How do you hold on to a greasy helix with charges around its edges? That is the problem posed by this site on a STAS/SEC14 domain-containing protein from Chondromyces apiculatus. A binder has to fit against methionines, leucines and valines while also accommodating the arginines and aspartates nearby. Every structure here is computed rather than measured, and so is every judgment of whether a mutation strengthens binding, weakens it or leaves it alone.

Here is the target: MEQTKLEAEGSPDRLTSPPPGPNYTLEERIGAHRVWLFPPDLVELQIRGDLSAPEMARLGSIFRRLSGELPWMLLSVDITHLGDLPASTRRTAAHQGHLALFAGCVMWGGSFMQRVLATMVWNAVRLLGQSHPMPPVTVVSTQAEAHAFLDTQRARRQA

And here is our starting point, a 65-residue minibinder: MTEAEKQLKKFLKDVLEALRKNGAKGKLADSIRDAAHDMIDQLEDKYDAQLRAAGLKPKSKKKKN

Backbone model:
């Protein structure tokens, strides 16, 4: 996704970070992390650094609130700057079960080892979280691949 | 233990072996090792609890690296 949203500034250096796209209706900050809602169905999460258990819990609260407002939603997670996911954070994610709120989830970016960590966490939440049906979940290298996966989930739902 | 749980345990062990074979070091490698060992322990504890509930004797646990 090319940068399509401009802050009210004339400096091109503010546009070097790849934003998730234009026309968001929600933006929340959780420490260094950010969440956007791009109507009608897309939640984008950008992780920067370590993700603590309180931060994970707050993400869960945001996702639960959005699930009450949207009939259907998708999750895209930029892990390019992902730090540690300590045991307390992993347990909070598994306990909250908020991934079941999405019809599809994708994590993208990051190094090979960051993607391995992400893959382990998804699988553990899926199999160690009791009675929590999980949506299709994948980990890919690029944002373009992530959006293609989510488009596949949209097409399957509409078919 | 279900087939999906067996496959997850195998995957976690394969990740740990790959990290060992490649000499992976640093904070991220440590996080992955910690997560993998923790999850393997949870899977083994779940299986042992199922054996006890069925009146069977669980195998002795082995120490993890």
């Amino acid at each position: 996704m090319e940068q399509t949203k401009l802050e009210a500034e004339g400096s091109p250096d503010r546009l070097t970070s790849p934003p998730p796209g234009p026309n968001y209706t929600l933006e929340e900050r959780i420490g260094a992390h950010r969440v956007w809602l791009f109507p009608p169905d897309l939640v984008e999460l950008q992780i920067r650094g370590d993700l603590s258990a309180p931060e994970m819990a707050r993400l869960g609260s945001i996702f639960r609130r959005l699930s009450g407002e949207l009939p259907w939603m998708l999750l895209s997670v930029d892990i390019t700057h992902l730090g540690d996911l300590p045991a307390s954070t992993r347990r909070t994610a598994a306990h909250q079960g908020h991934l079941a709120l999405f019809a599809g989830c994708v994590m993208w970016g990051g190094s090979f080892m960051q993607r391995v960590l992400a893959t382990m966490v998804w699988n553990a939440v899926r199999l160690l979280g009791q009675s929590h049906p999980m949506p299709p979940v994948t980990v890919v290298s690029t944002q373009a691949e992530a959006h293609a996966f989510l488009d596949t989930q949209r097409a399957r739902r509409q078919a | 233990m279900t087939e999906a749980e067996k496959q997850l345990k195998k995957f976690l062990k394969d990740v740990l072996e790959a990290l060992r074979k490649n000499g992976a070091k640093g904070k991220l490698a440590d996080s992955i090792r910690d997560a993998a060992h923790d999850m393997i322990d949870q899977l083994e504890d779940k299986y042992d609890a199922q054996l006890r509930a069925a009146g069977l004797k669980p195998k002795s646990k082995k120490k993890k690296n």

Two binder helices meet the target. The first lays side chains along the target's helix, from Met113 to Leu127. The second packs on the same stretch, extends to Leu128, and makes polar contacts with the target's Asp50, Asp84 and Arg90. Each mutant is built on, and compared with, the best design so far, which we'll call the working design.

We begin with A4I, in the first helix, where the binder's Ala4 rests against the target's Leu127. The modelled interface deteriorates, so alanine stays. No reliable bound arrangement emerges; perhaps isoleucine, which branches right beside the backbone, fits awkwardly here.

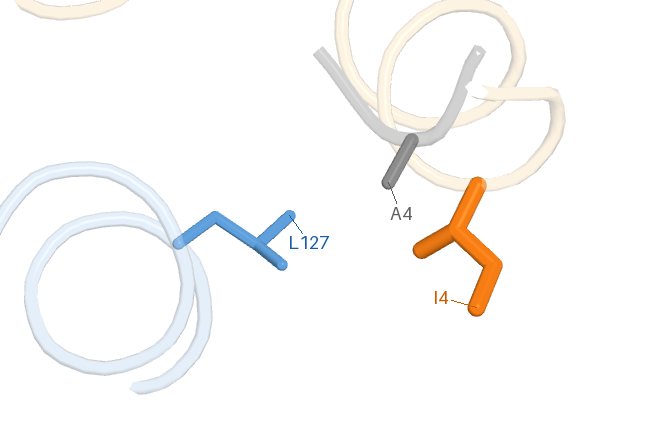
A4I beside the target's Leu127, with the old side chain in gray, the new one in orange and the target in blue. In every panel, a dashed line is a polar contact in that particular model; the text goes by what most predictions agree on, which may be fewer bonds.

Now take D34E, in the second helix, where Asp34 forms a salt bridge with the target's Arg90. This mutant comes out ahead in the prediction and becomes the working design. Glu34 pairs with the same arginine, so the contacts alone don't explain the gain. Glutamate's longer reach, or its greater comfort in a helix, may be responsible.

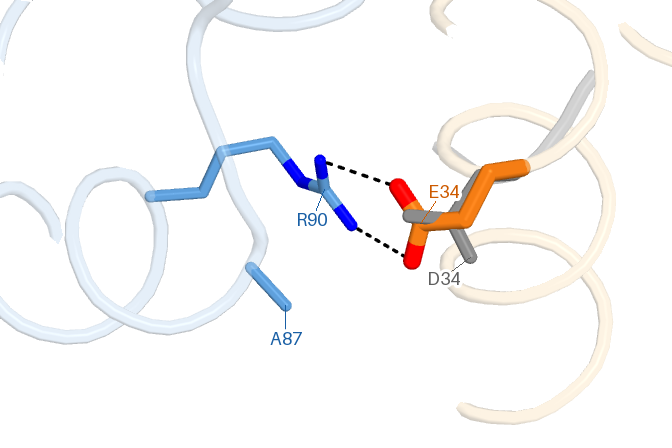
D34E with the target's Ala87 and Arg90.

Farther along that helix, L43D replaces a leucine that lies against the target's Leu128. The mutation is predicted to be severely damaging, and the binder can no longer be placed with confidence. A short, charged side chain is probably a poor partner for leucine, which offers nothing to replace the water a carboxylate gives up.

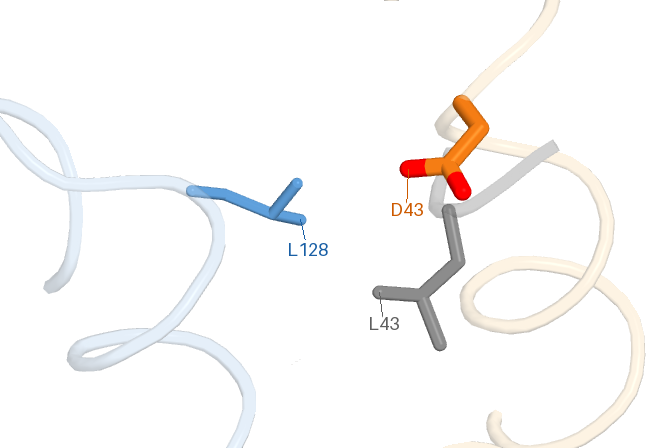
L43D next to the target's Leu128.

E5W/L28Y/A29W introduces three aromatic side chains. The binder's Glu5 only grazes the target's Leu127, and Ala29 only grazes Met113, while Leu28 sits against Met113 and Gln114. The modelled interface deteriorates sharply, with no convincing complex to inspect. Crowding near Met113 is plausible, though we can't separate the three mutations.

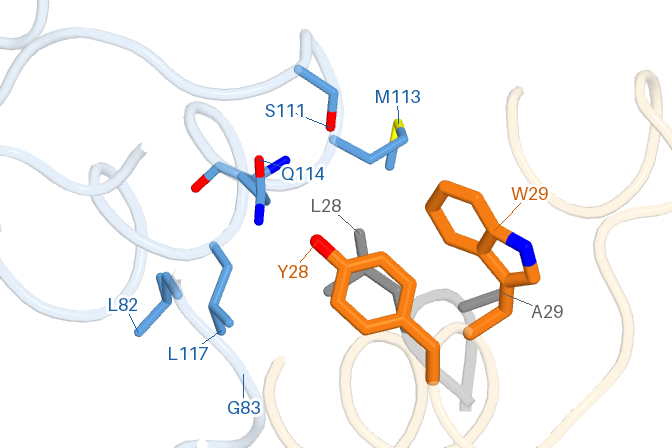
L28Y and A29W near the target's Gly83, Met113, Gln114 and Leu117.

I32L/D38E/M39Q takes us to the middle of the second helix. Ile32 touches the target's Met113, Val116, Leu117 and Met120; Asp38 pairs with its Arg90 and Arg91; and Met39 covers its Met120, Val121 and Ala124. In the prediction, this mutant falls far behind, and its placement is uncertain. Reshaping one central side chain while making another polar may spoil the hydrophobic core, although the longer acid could contribute too.

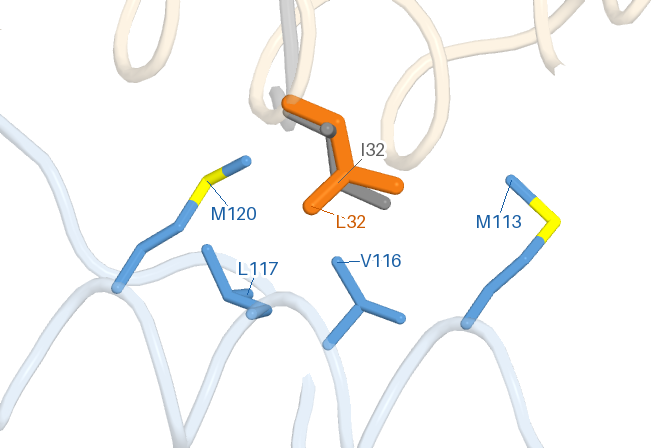
I32L among the target's Met113, Val116, Leu117 and Met120.

With L28R/I32F/L43Y, we change the leucine beside the target's Met113 and Gln114, the isoleucine spanning Met113 to Met120, and the leucine on Leu128. The combination is predicted to be very damaging. Without a trustworthy bound structure, we can only suspect that a charge and two rings are too much for this closely packed face.

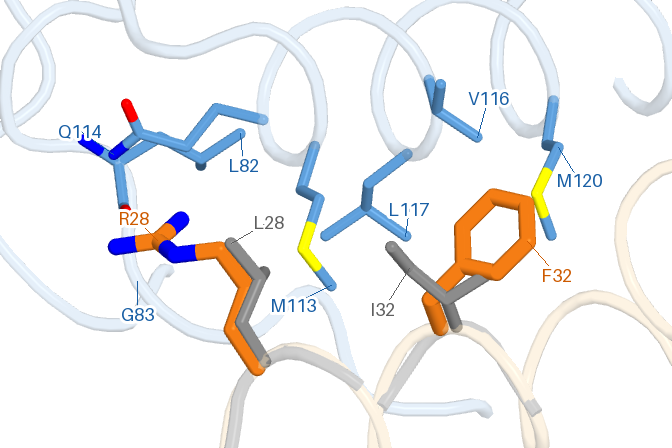
I32F and L28R, with the mutant laid onto the earlier design's pose, near the target's Met113, Gln114, Leu117 and Met120.

What about L28M alone? Again we are replacing the binder's contact with the target's Met113 and Gln114. The modelled interface improves greatly, and Met28 joins Glu34 in the working design. Methionine keeps both neighbors and also reaches the target's Gly83 and Leu117. Its unbranched, flexible chain seems to fill space between the target's loop and helix that the forked end of leucine leaves open.

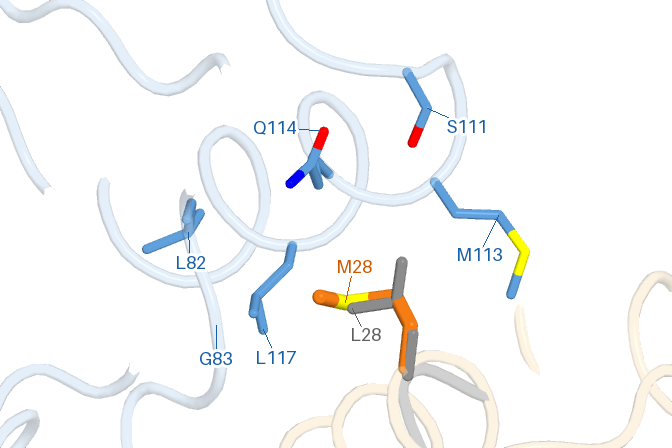
L28M with the target's Gly83, Met113, Gln114 and Leu117.

Back in the first helix, Q7A shortens a glutamine that has no lasting contact with the target. The prediction is essentially unchanged. Alanine makes no steady contact either, which probably explains the indifference, and we keep Gln7.

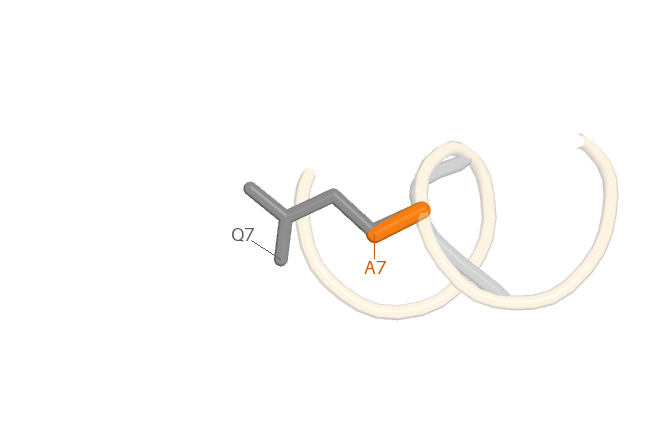
Q7A, with no target residue close enough to be drawn.

L8G/L12M/S31Y involves both helices. Leu8 lies against the target's Asn123 and Leu127, Leu12 meets its Met120, and Ser31 hydrogen-bonds to its Asp84. This one comes out behind in the prediction. Met12 adds a contact with Asn123, and Tyr31 leans on Gly83 and Asp84 in place of the hydrogen bond. Gly8 hardly reaches Leu127, which also loses the binder's Ala4 while gaining its Leu43. The new packing may not repay those losses, especially as glycine tends to loosen a helix.

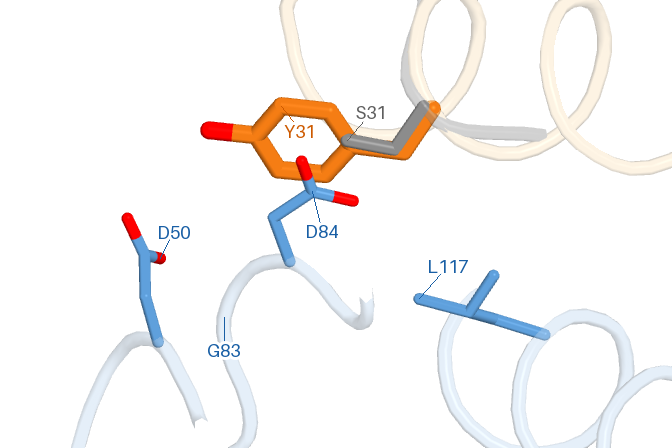
S31Y near the target's Asp50, Gly83, Asp84 and Leu117.

Next is V15Y/E34G/A35L. The binder's Val15 touches the target's Val116, while Glu34 and Ala35 both engage the target's Arg90, by salt bridge and by packing. The result is a steep deterioration of the modelled interface, with no dependable docking. Glycine cannot make the salt bridge, and the two larger side chains may hold the helices off the surface.

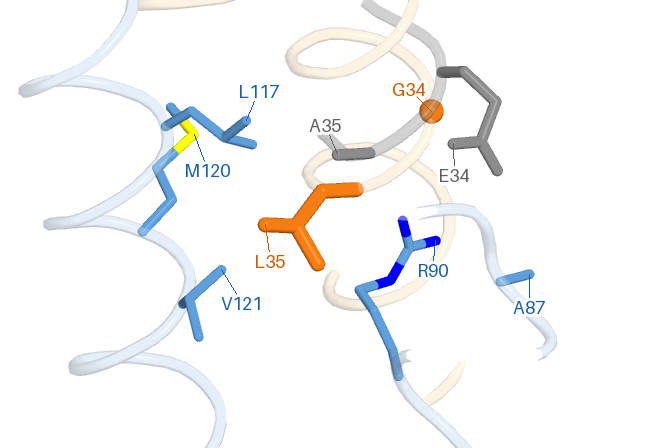
A35L and E34G with the target's Arg90, Leu117, Met120 and Val121.

In A4I/L8K/M39L, Ala4 and Leu8 start out sharing the target's Leu127, with Leu8 also on Asn123, and Met39 covers Met120, Val121 and Ala124. The prediction puts this mutant far behind. Ile4 has no stable contact, Lys8 brings a positive charge close to the target's Arg126, and Leu39 meets Asn123 and Ala124, leaving Met120 and Val121. Other contacts shift as well: the binder's Phe11 leaves Met120, and its Leu43 moves from Leu128 to Leu127. Charge repulsion and disturbed central packing are both likely contributors.

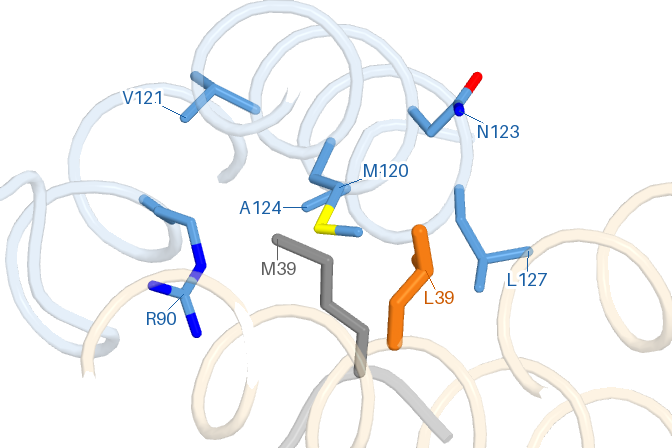
M39L among the target's Met120, Val121, Asn123 and Ala124.

E5Y/V15T/L43F alters residues that, in the working design, rest on the target's Leu127, Val116 and Leu128, respectively. Together these mutations are predicted to be highly damaging. Tyr5 makes no lasting contact and Thr15 just brushes Val116, although Phe43 still sits on Leu128. Looser packing by the first helix may matter, but these modest shifts don't fully explain so large a loss.

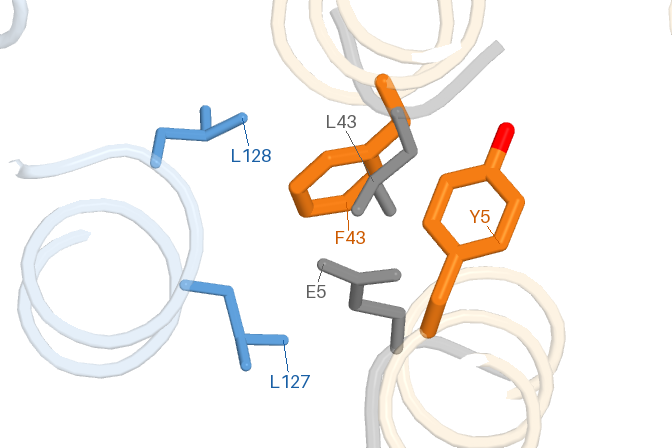
L43F and E5Y beside the target's Leu127 and Leu128.

A4E/L8F/V15N stays within the first helix, replacing the alanine on the target's Leu127, the leucine on Asn123 and Leu127, and the valine on Val116. The modelled interface improves, and all three mutations enter the working design. Glu4 keeps Leu127 and forms a salt bridge with the target's Arg126. Phe8 spreads across Met120, Asn123, Ala124 and Leu127, while the binder's Asn15 and Ala36 now touch Met120. The broader ring and the complementary charge are both reasonable explanations, but this mutant isolates neither.

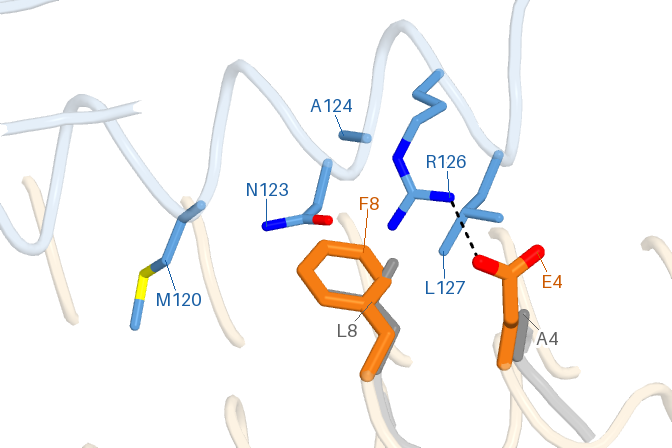
L8F and A4E with the target's Met120, Asn123, Ala124, Arg126 and Leu127.

E4P then replaces that glutamate, which pairs with the target's Arg126 and lies against Leu127. The mutation is predicted to be tolerated, with no real gain, so Glu4 stays. Proline only skims those two residues, which suggests the salt bridge contributes little. Being so near the start of the helix probably spares proline its usual disruptive effect.

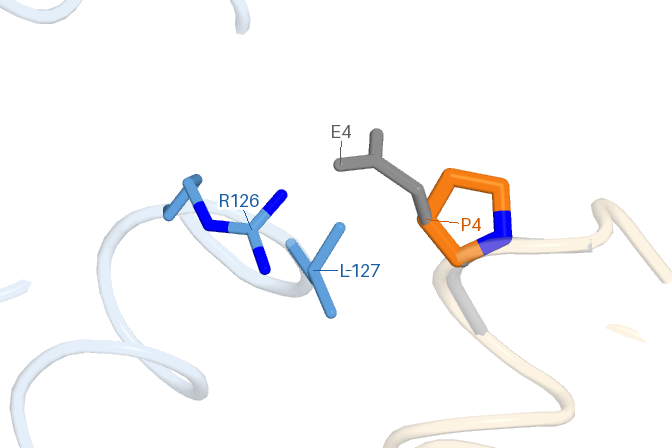
E4P beside the target's Arg126 and Leu127.

E4Q swaps the same partner of the target's Arg126 and Leu127 for a neutral side chain of similar size. It comes out level in the prediction, and we again keep Glu4. Glutamine makes only glancing contact with either residue. Since two substitutions give up the salt bridge at no evident cost, the earlier gain more likely came from the binder's Phe8, Asn15 or both.

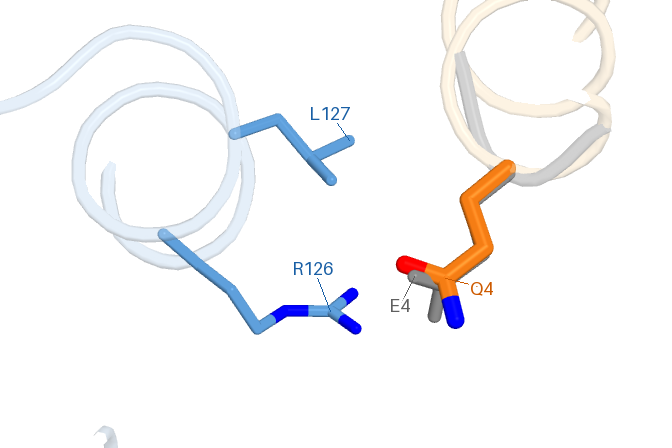
E4Q beside the target's Arg126 and Leu127.

Consider S31I/A35Y/A36I, which enlarges three small residues in the second helix. Ser31 hydrogen-bonds to the target's Asp84, Ala35 touches its Arg90, and Ala36 its Met120. The modelled interface deteriorates badly. Yet each new side chain finds company: Ile31 on Asp84 and Leu117, Tyr35 on Arg90, Leu117, Met120 and Val121, and Ile36 on Met120. Meanwhile, the hydrogen bond is gone, the binder's Met28 loses Gly83 and Leu117, and its Ile32 loses Val116. The added bulk appears to make its own contacts by displacing more valuable ones.

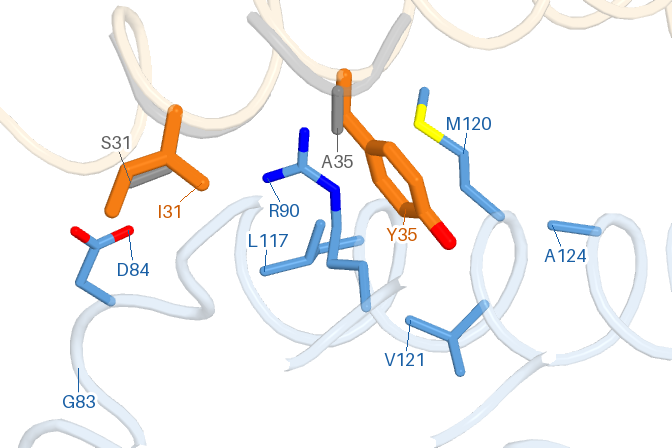
A35Y and S31I with the target's Asp84, Arg90, Leu117, Met120 and Val121.

F11I removes a first-helix ring that lies over the target's Thr119 and Met120. The prediction scarcely moves, and Phe11 is retained. Ile11 has no consistent contact, and the binder's Asn15 and Ala36 also let go of Met120. Those contacts seem dispensable, perhaps because other side chains still surround that methionine.

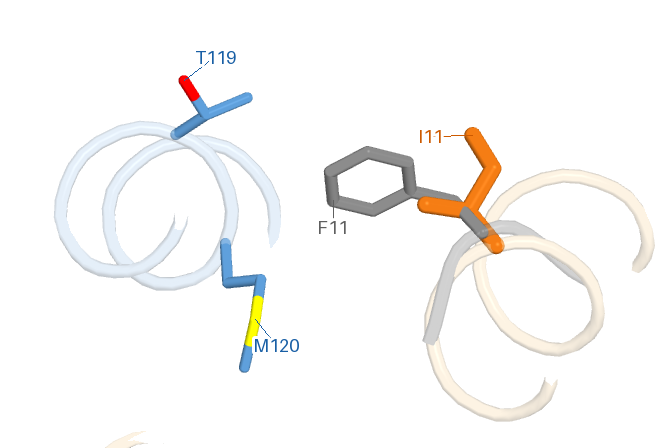
F11I near the target's Thr119 and Met120.

F8S/M28V/E34W changes the ring spanning the target's Met120 to Leu127, the methionine between its Gly83 and Leu117, and the glutamate paired with its Arg90. This mutant lands far behind in the prediction, with no credible bound arrangement. Shrinking two broadly packed side chains is a likely cause, though the tryptophan's share is unknown.

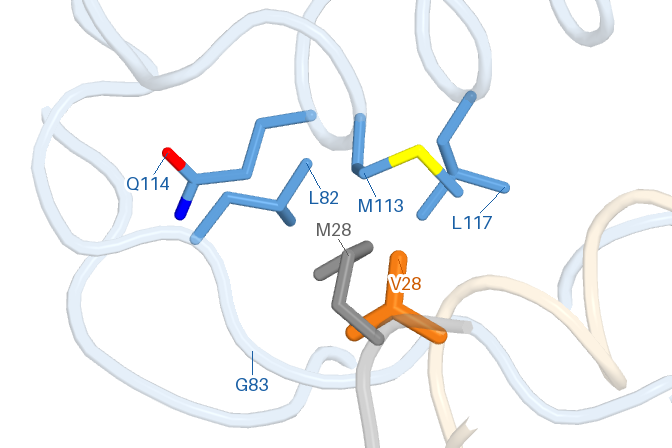
M28V among the target's Gly83, Met113, Gln114 and Leu117.

E34R reverses the charge of the binder's Glu34, the partner of the target's Arg90. The reversal is predicted to be tolerated, about even with the working design, which keeps glutamate. Arg34 forms a salt bridge with the target's Asp84 instead. Because this edge offers both charges, a long side chain of either sign can apparently find a partner.

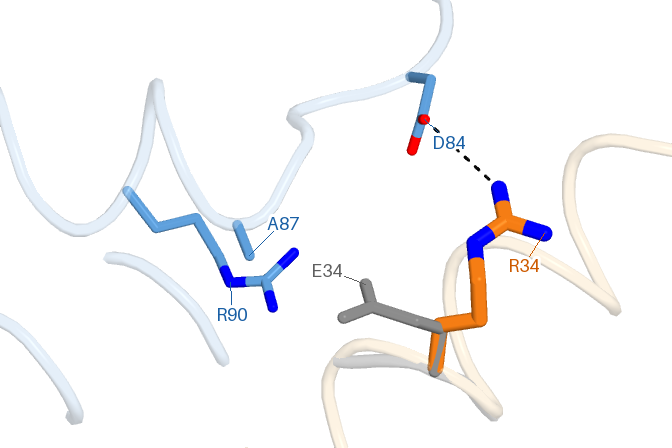
E34R with the target's Asp84, Ala87 and Arg90.

The best design overall therefore carries A4E/L8F/V15N/L28M/D34E. It comes out far ahead of the start in the prediction, and its interface is modelled with confidence.

Here is its sequence: MTEEEKQFKKFLKDNLEALRKNGAKGKMADSIREAAHDMIDQLEDKYDAQLRAAGLKPKSKKKKN

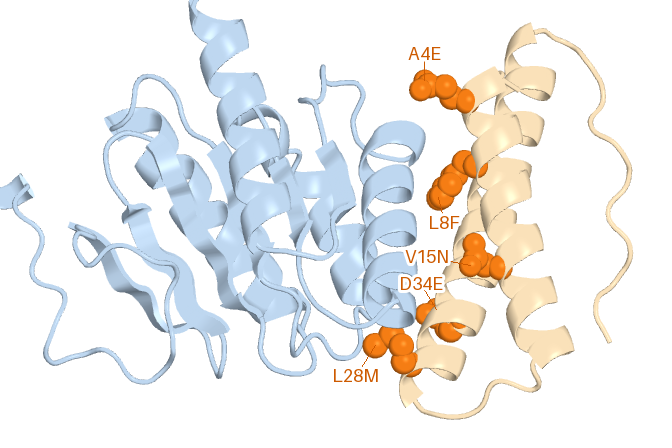
The whole final complex, with the target in pale blue, the binder in pale orange and the side chains that differ from the start as orange spheres.

So what does this target want from a binder? The predictions favor a closely fitted hydrophobic stripe along the binder's second helix. The clearest evidence is for flexible Met28, reaching between the target's loop and helix, and for leucine over aspartate at position 43, opposite the target's Leu128. Between them, Ile32 and Met39 cover the center, while Phe8 adds broad packing from the first helix, although these three were changed only in combinations.

Around that core, the favored design pairs its Lys27 with the target's Asp50, its Ser31 with Asp84, and its Glu34 and Asp38 with Arg90. Binder position 34 does well with a long, charged side chain of either sign. Positions 4, 7 and 11 allow some freedom, though isoleucine at 4 is disfavored. The predictions also suggest avoiding charged or polar residues in the hydrophobic stripe, small or positive ones at position 8, and extra bulk at positions 31, 35 and 36, where small side chains seem to let the core settle against the target.